# Mutating a nanobody against an Actinomycetes isochorismatase

Target, isochorismatase from Actinomycetes (possibly a single domain): MLDRTTILADTARILEVEPDELDPTVNLVDQGLDSVRLMALVEQWRSAGADIDFVSLASEPDLEQWCALLGGQ

Starting nanobody, numbered sequentially rather than by an antibody scheme: QVQLVESGGGLVQAGGSLRLACIASGRTSGIETMAWFRQAPGKEREFVAAINWRGDSTYYGESVKGRFTISRDNAKNTVYLQMNRLKPEDTAVYFCAAILLITGPDGRRKFVEFWGQGTQVTVSS

Predicted starting complex, target first:
Amino acid sequence: MLDRTTILADTARILEVEPDELDPTVNLVDQGLDSVRLMALVEQWRSAGADIDFVSLASEPDLEQWCALLGGQ
Amino acid sequence: QVQLVESGGGLVQAGGSLRLACIASGRTSGIETMAWFRQAPGKEREFVAAINWRGDSTYYGESVKGRFTISRDNAKNTVYLQMNRLKPEDTAVYFCAAILLITGPDGRRKFVEFWGQGTQVTVSS
């Protein structure tokens, strides 16, 4: 459903940075993610049809894990 | 570890108001965010609102923005959801959630959530 480019763009937007400012090797909490912002992303992606929940993304808050979960439905 | 009890649900006519409360107990010192979710029959659980437990940040789902207000009273370990101009589509079981930031056994930071049992809100037309 969601590809890597979309995941990066949405994450960058909620963190108020440009996509090239995200470091995919660094935990998203260390890049400014908090649980309010994560909830916003989960809601947005579920509205777009992703079959995920907060727990799935919250347990591993990093871009590579998220791409695997959201792309591999 | 964290126990959550919701209250304030009930039956109300469209256009009316309700105020939900959620009281947290147990190991509440680690709470980062309190949130409300809702689930209507046959639908997926939907995010409603969230508030930072120590800061001023709030976020609202698009369908409730402008009508619902989340607030907190840390002295009572309580979060509130003021629901105004209620519509029949707001009918759902409303769940309180507490979100903690922890360091897992692998040394990586992650979020853990605890959920209440829910309170029913029914909005008649």
């Amino acid at each position: 459903m969601l590809d890597r480019t979309t995941i990066l763009a949405d994450t960058a937007r909620i963190l108020e940075v440009e996509p090239d400012e995200l470091d995919p090797t660094v935990n998203l909490v260390d890049q400014g993610l908090d649980s309010v912002r994560l909830m916003a992303l989960v809601e947005q992606w579920r509205s777009a049809g992703a079959d995920i929940d907060f727990v799935s993304l919250a347990s591993e808050p990093d871009l590579e894990q998220w791409c695997a979960l959201l792309g591999g439905q | 570890q964290v126990q959550l009890v919701e209250s304030g649900g009930g039956l109300v006519q469209a256009g009316g108001s309700l105020r939900l409360a959620c009281i947290a107990s147990g190991r509440t010192s680690g709470i980062e965010t309190m949130a409300w979710f809702r689930q209507a029959p046959g639908k997926e659980r939907e995010f409603v609102a969230a508030i930072n437990w120590r800061g001023d940040s709030t976020y609202y789902g698009e369908s409730v923005k402008g009508r619902f207000t989340i607030s907190r009273d840390n002295a009572k370990n309580t979060v509130y959801l003021q629901m105004n101009r209620l519509k029949p589509e707001d009918t759902a079981v409303y769940f309180c959630a507490a979100i903690l930031l922890i360091t897992g056994p692998d040394g990586r930071r992650k979020f853990v959530e605890f959920w209440g049992q829910g309170t029913q809100v029914t909005v008649s037309s």

All structures and changes in binding below were computed, not measured.

## 1. E32W+F111N

E32W+F111N was predicted to leave the binder binding far less tightly, with no reliable pose. Originally, Glu32 in CDR1 hydrogen-bonded to target Ser35, while Phe111 in CDR3 nestled among target Val29, Leu33, Asp34, Ser35, Leu38 and Ala58. Small, polar asparagine would fill that largely hydrophobic pocket poorly, although tryptophan may also have contributed.

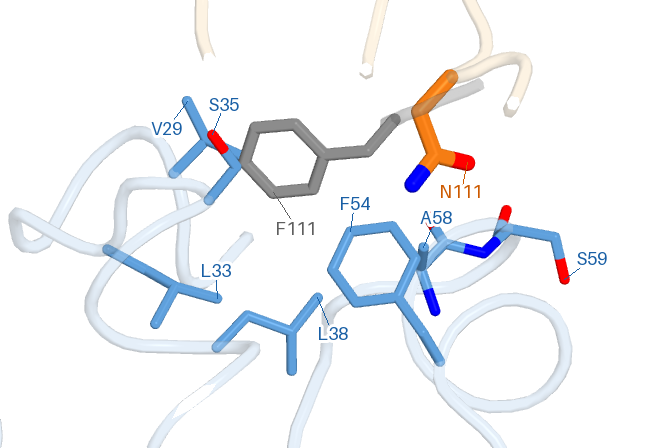
F111N laid onto the earlier pose near target Val29, Leu38 and Phe54, with the old side chain gray, the new orange and target residues blue. Throughout, dashed lines are the polar contacts of just the one model drawn; a bond that most other predictions lack is treated as absent in the text.

## 2. I51W+N52Y

Introduced into the baseline, still the starting design, I51W+N52Y produced no net change in predicted binding. Both CDR2 residues had only grazed the target. Tyr52 now rested against target Val36, but Trp51 found no lasting partner, so the added bulk seemed to offer little.

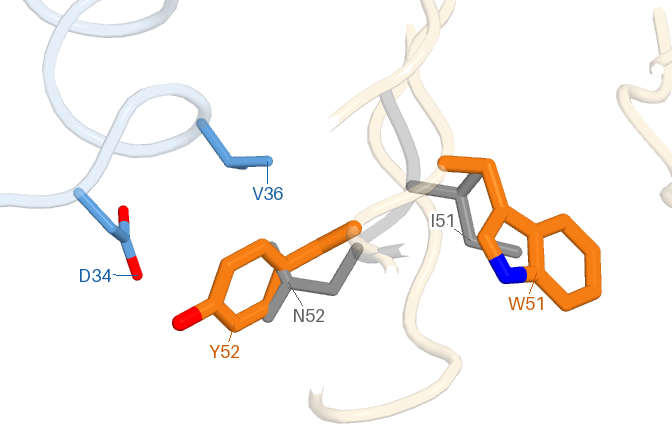
I51W+N52Y beside target Asp34 and Val36.

## 3. T33Y+L101Y

Following T33Y+L101Y, the modelled complex was far less stable and its arrangement uncertain. Thr33 in CDR1 had hydrogen-bonded to target Ser35 and touched Val36 and Met39, while Leu101 in CDR3 had leaned on target Val29. Either site may have lacked room for an aromatic ring.

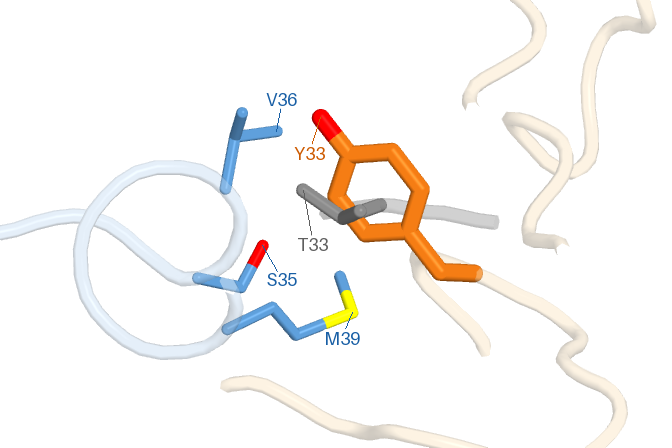
T33Y near target Ser35, Val36 and Met39.

## 4. R109K

When R109K was introduced, predicted binding held steady. Like arginine, lysine at this CDR3 position formed a salt bridge with target Asp30, lay against Val29 and hydrogen-bonded through its backbone to Asn27. Either long, positive side chain apparently served.

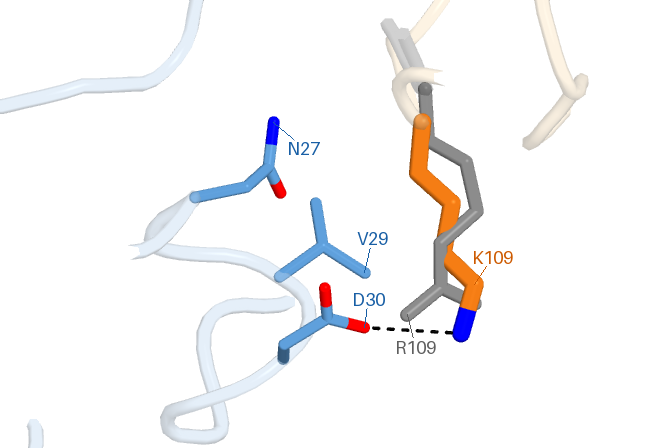
R109K with target Asn27, Val29 and Asp30.

## 5. I51S+R109Y

With I51S+R109Y, the modelled binder held the target about as firmly. Ser51, like isoleucine, only brushed target Val36. Tyr109 replaced the salt bridge to target Asp30 with packing and kept the Asn27 and Val29 contacts, suggesting that the charge was dispensable.

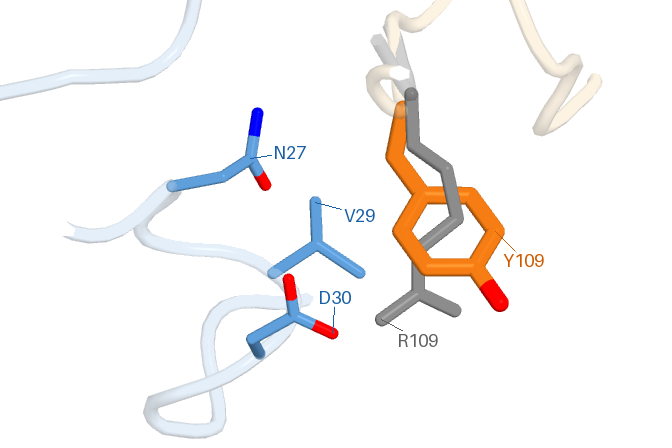
R109Y with target Asn27, Val29 and Asp30.

## 6. Y59T+R108A

Y59T+R108A was expected to leave the binder binding about as tightly. In CDR2, Thr59 touched target Val36, whereas tyrosine had touched Ala40. In CDR3, Ala108 gave up arginine's salt bridge with target Asp62 and scarcely reached Asn27. Neither original side chain appeared essential.

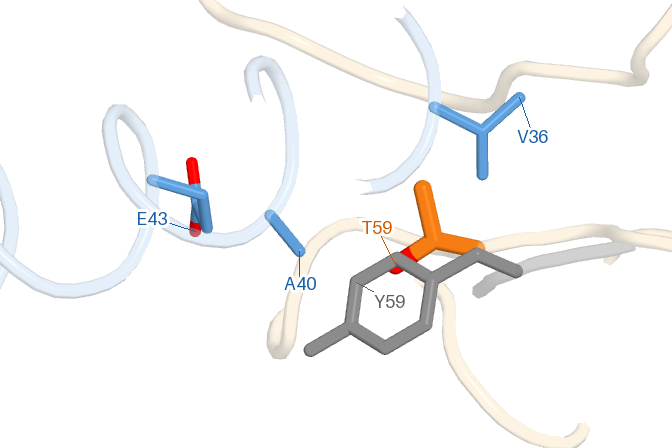
Y59T near target Val36, Ala40 and Glu43.

## 7. R108W

In the baseline, R108W produced no appreciable change in computed binding. Tryptophan lay against target Asn27 and Asp62 in place of the salt bridge, perhaps repaying the lost charge pair with surface contact.

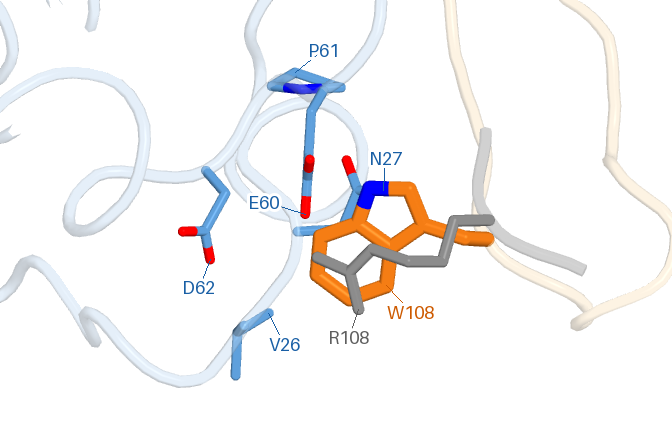
R108W beside target Asn27, Glu60, Pro61 and Asp62.

## 8. L101Y+K110L

Following L101Y+K110L, the complex was predicted to be less stable, and no dependable pose emerged. In CDR3, Leu101 had contacted target Val29, and Lys110 target Ser59. Both mutants containing L101Y had now fared poorly, which cast suspicion on the tyrosine, but it was never tested alone.

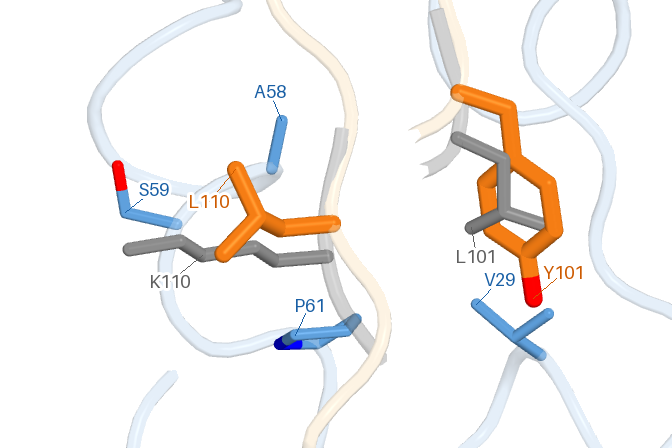
L101Y+K110L near target Val29, Ala58, Ser59 and Pro61.

## 9. E32D

Introducing E32D gave essentially unchanged binding in the model. The shorter acid kept the hydrogen bond to target Ser35 and added one to that residue's backbone, while binder Asn52 gained one to target Asp34. Extra hydrogen bonds need not help, since polar groups must shed water to form them.

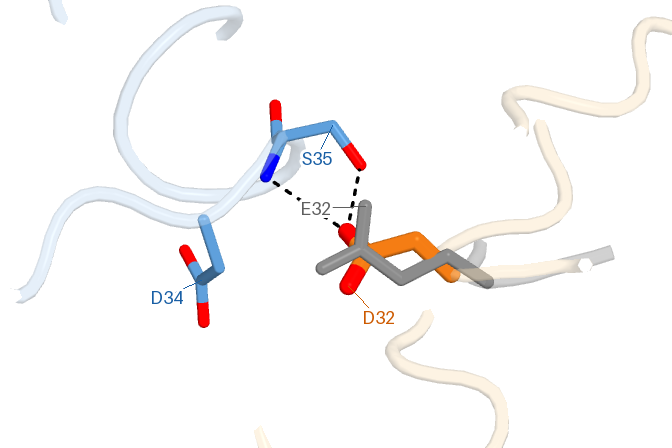
E32D beside target Asp34 and Ser35.

## 10. T33P+F111K

With T33P+F111K, the binder was predicted to hold the target far less firmly and could not be placed reliably. Proline lacked the hydroxyl that threonine could offer target Ser35, and lysine would put a charge where Phe111 had met target Val29 and Leu38. Either could have been costly.

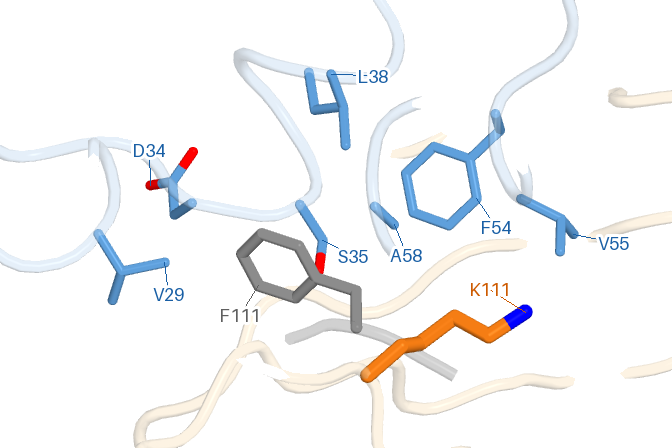
F111K near target Val29, Leu38, Phe54 and Ala58.

## 11. Y59M

Y59M left predicted binding about as tight as before. Flexible methionine reached target Met39 and Glu43 as well as Ala40, tyrosine's partner. Together with the earlier threonine, this suggested a tolerant position.

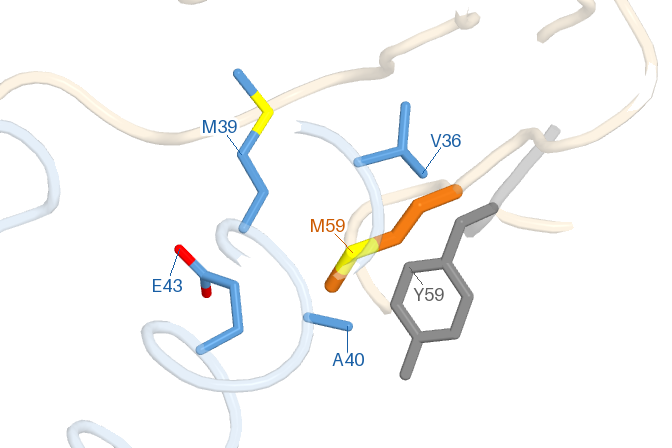
Y59M near target Met39, Ala40 and Glu43.

## 12. T33S

Introduced into the baseline, T33S produced a gain in predicted binding. Serine kept the hydrogen bond to target Ser35 but lost threonine's packing on Val36 and Met39. Binder Asn52 now touched target Val36, and Glu32 bonded to the backbone of target Ser35, as it had in several neutral mutants. Removing a methyl group may have eased crowding, though the contacts did not clearly explain the gain. This mutant became the baseline.

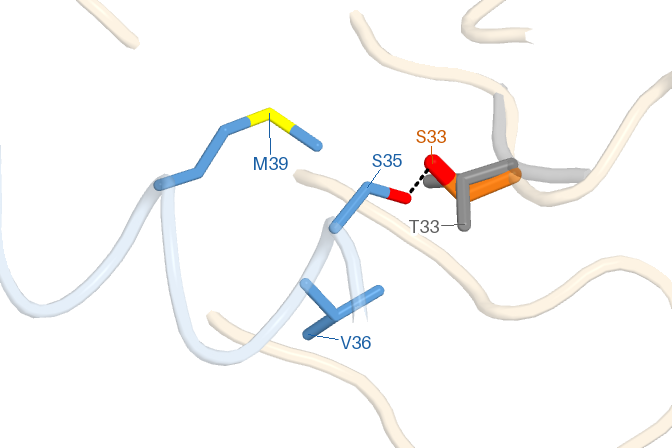
T33S with target Ser35, Val36 and Met39.

## 13. E32D+R108Y

Following E32D+R108Y, the modelled complex was more stable. Asp32 kept both hydrogen bonds to target Ser35, packed against it and avoided glutamate's close approach to the like-charged target Asp34. Tyr108 exchanged the salt bridge with target Asp62 for a hydrogen bond and spread across Asn27, Glu60 and Pro61.

Reduced repulsion and broader packing could both have helped. E32D had been neutral alone, but only before T33S, so credit could not be assigned. Both mutations were carried forward.

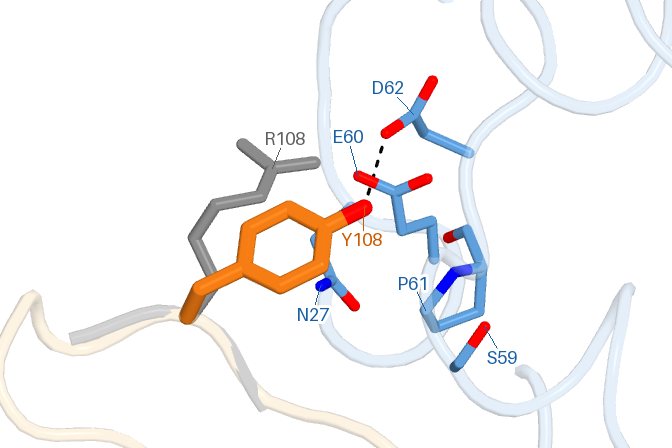
R108Y beside target Asn27, Glu60, Pro61 and Asp62.

## 14. Y108R+F111Y

When Y108R+F111Y was introduced, predicted binding loosened. The restored Arg108 paired with target Glu60 but lost tyrosine's broad contact. Tyr111 stayed in the pocket, hydrogen-bonding to the backbone of target Leu33 and Ser35 but no longer packing on Leu33. These polar gains apparently fell short of the costs, and the baseline stood.

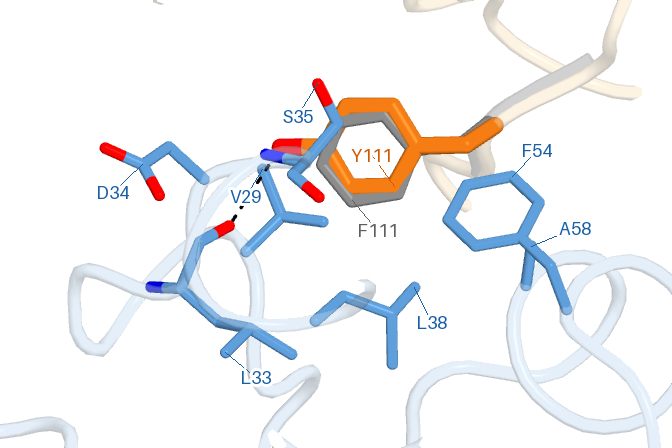
F111Y among target Val29, Leu33, Ser35, Leu38 and Phe54.

## 15. F111Y

With F111Y alone, the modelled binder held the target less firmly. Tyrosine again hydrogen-bonded to the backbone of target Leu33, while losing packing on Leu33 and Phe54 and gaining it on Ala58. The added hydroxyl was thus enough to hurt, perhaps because burying it was costly or displaced the ring.

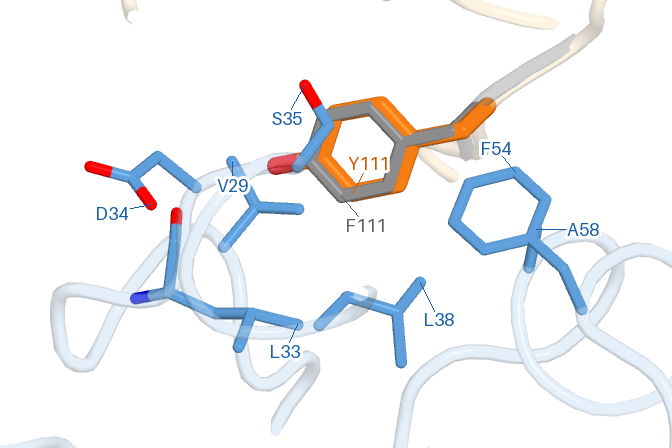
F111Y among target Leu33, Leu38, Phe54 and Ala58.

## 16. K110R+F111L

K110R+F111L was predicted to leave the binder binding less tightly. Arg110 added a hydrogen bond to the backbone of target Ser59. Leu111 retained phenylalanine's backbone hydrogen bond with target Ala58, but packed only on Ser35. An underfilled pocket was the likelier cause, although the mutations were not separated.

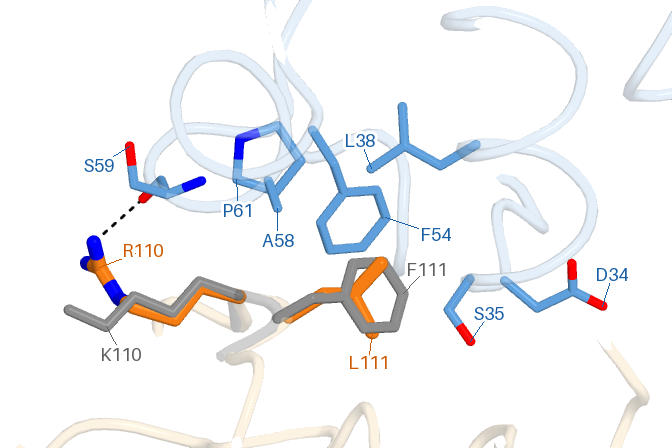
K110R+F111L near target Ser35, Leu38, Ala58 and Ser59.

## 17. R109K+K110S

Added to the baseline, R109K+K110S produced a gain in computed binding. Lys109 preserved arginine's contacts with target Asn27, Val29 and Asp30, Ser110 still touched target Ser59, and binder Phe111 lost its packing on target Leu33. These contacts did not explain the improvement. The earlier neutrality of R109K hinted at a role for serine, but the background had since changed. Both mutations joined the baseline.

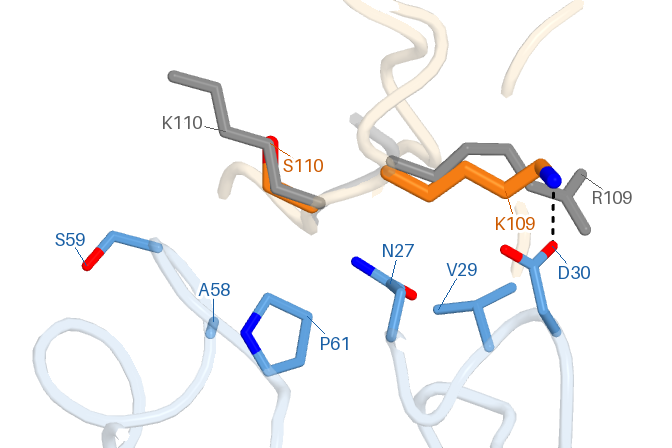
R109K+K110S near target Asn27, Val29, Asp30 and Ser59.

## 18. G30N+I51R

Following G30N+I51R, the predicted complex was about equally stable. Position 30 in CDR1 stayed without a steady partner, and Arg51, like isoleucine, only skimmed target Val36. Binder Ser57 replaced Asn52 against that valine. Both mutated sites seemed too peripheral to matter, and neither mutation was kept.

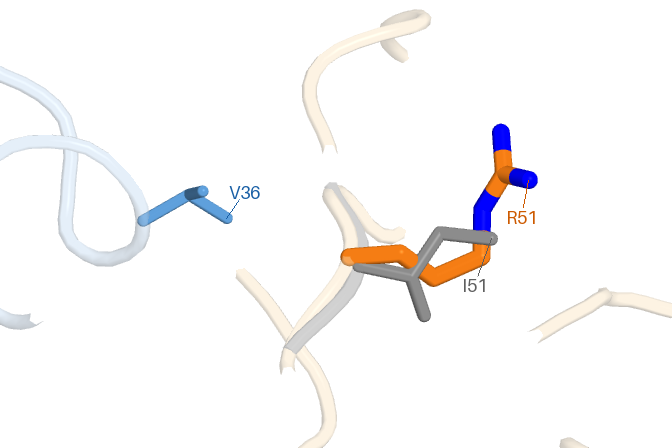
I51R near target Val36.

## 19. D32K+F111Y

Introducing D32K+F111Y gave far looser binding in the model. Lys32 lost both of aspartate's hydrogen bonds to target Ser35 and hardly touched it. Tyr111 bonded to the backbone of target Leu33 and Ser35 but lost packing on Leu38. F111Y alone had cost less in an earlier baseline, suggesting that lysine compounded the damage.

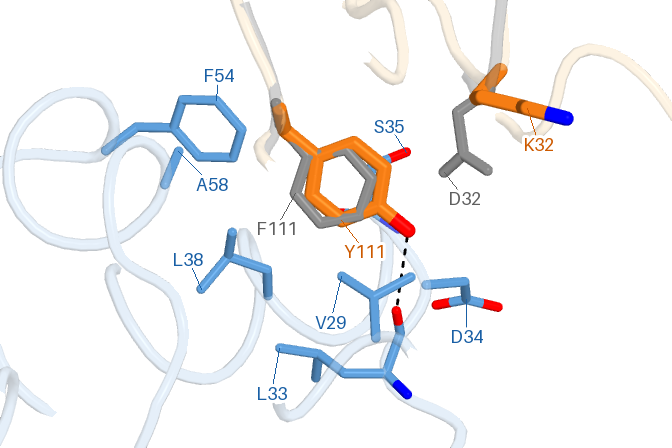
D32K+F111Y near target Leu33, Asp34, Ser35 and Leu38.

## What this target wants from a binder

The best design was mutant 17, carrying E32D+T33S+R108Y+R109K+K110S. It had a confidently modelled interface and was predicted to bind far better than the start.

Final sequence: QVQLVESGGGLVQAGGSLRLACIASGRTSGIDSMAWFRQAPGKEREFVAAINWRGDSTYYGESVKGRFTISRDNAKNTVYLQMNRLKPEDTAVYFCAAILLITGPDGYKSFVEFWGQGTQVTVSS

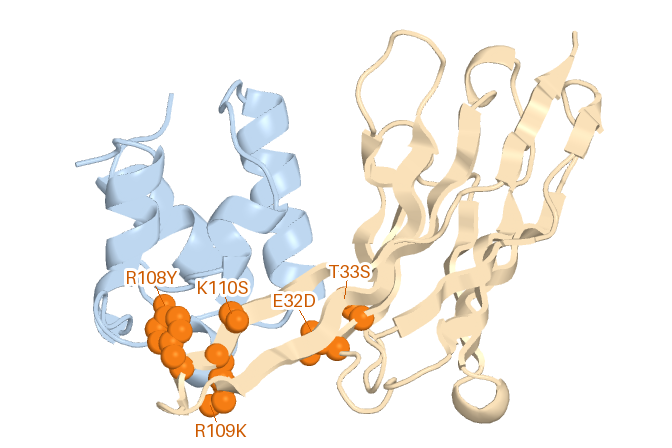
The final complex, with the target pale blue, the binder pale orange and side chains differing from the start as orange spheres.

The predictions favor phenylalanine at binder position 111, filling the pocket formed by target Val29, Asp34, Ser35, Leu38 and Phe54, with its backbone bonded to Ala58. Around target Ser35, they favor short hydrogen-bonding side chains, Asp32 and Ser33. The best CDR3 combined Tyr108 across the target's Glu60–Asp62 loop, Lys109 beside target Asp30 and a small Ser110 against target Ser59, although their individual contributions remained unresolved.

Binder Ala35, Phe37, Phe47 and Ile99 surrounded target Met39, and framework Glu44 paired with target Arg46, but none was varied. Binder positions 30, 51, 52 and 59 tolerated the substitutions tried.

The predictions argue against replacing Phe111, even with tyrosine. Less certainly, since these were tested only in pairs, they disfavor tryptophan or lysine at binder position 32, tyrosine or proline at 33, and tyrosine at 101. Overall, they favor a well-filled hydrophobic pocket flanked by compact polar contacts over simply adding bulk or hydrogen bonds.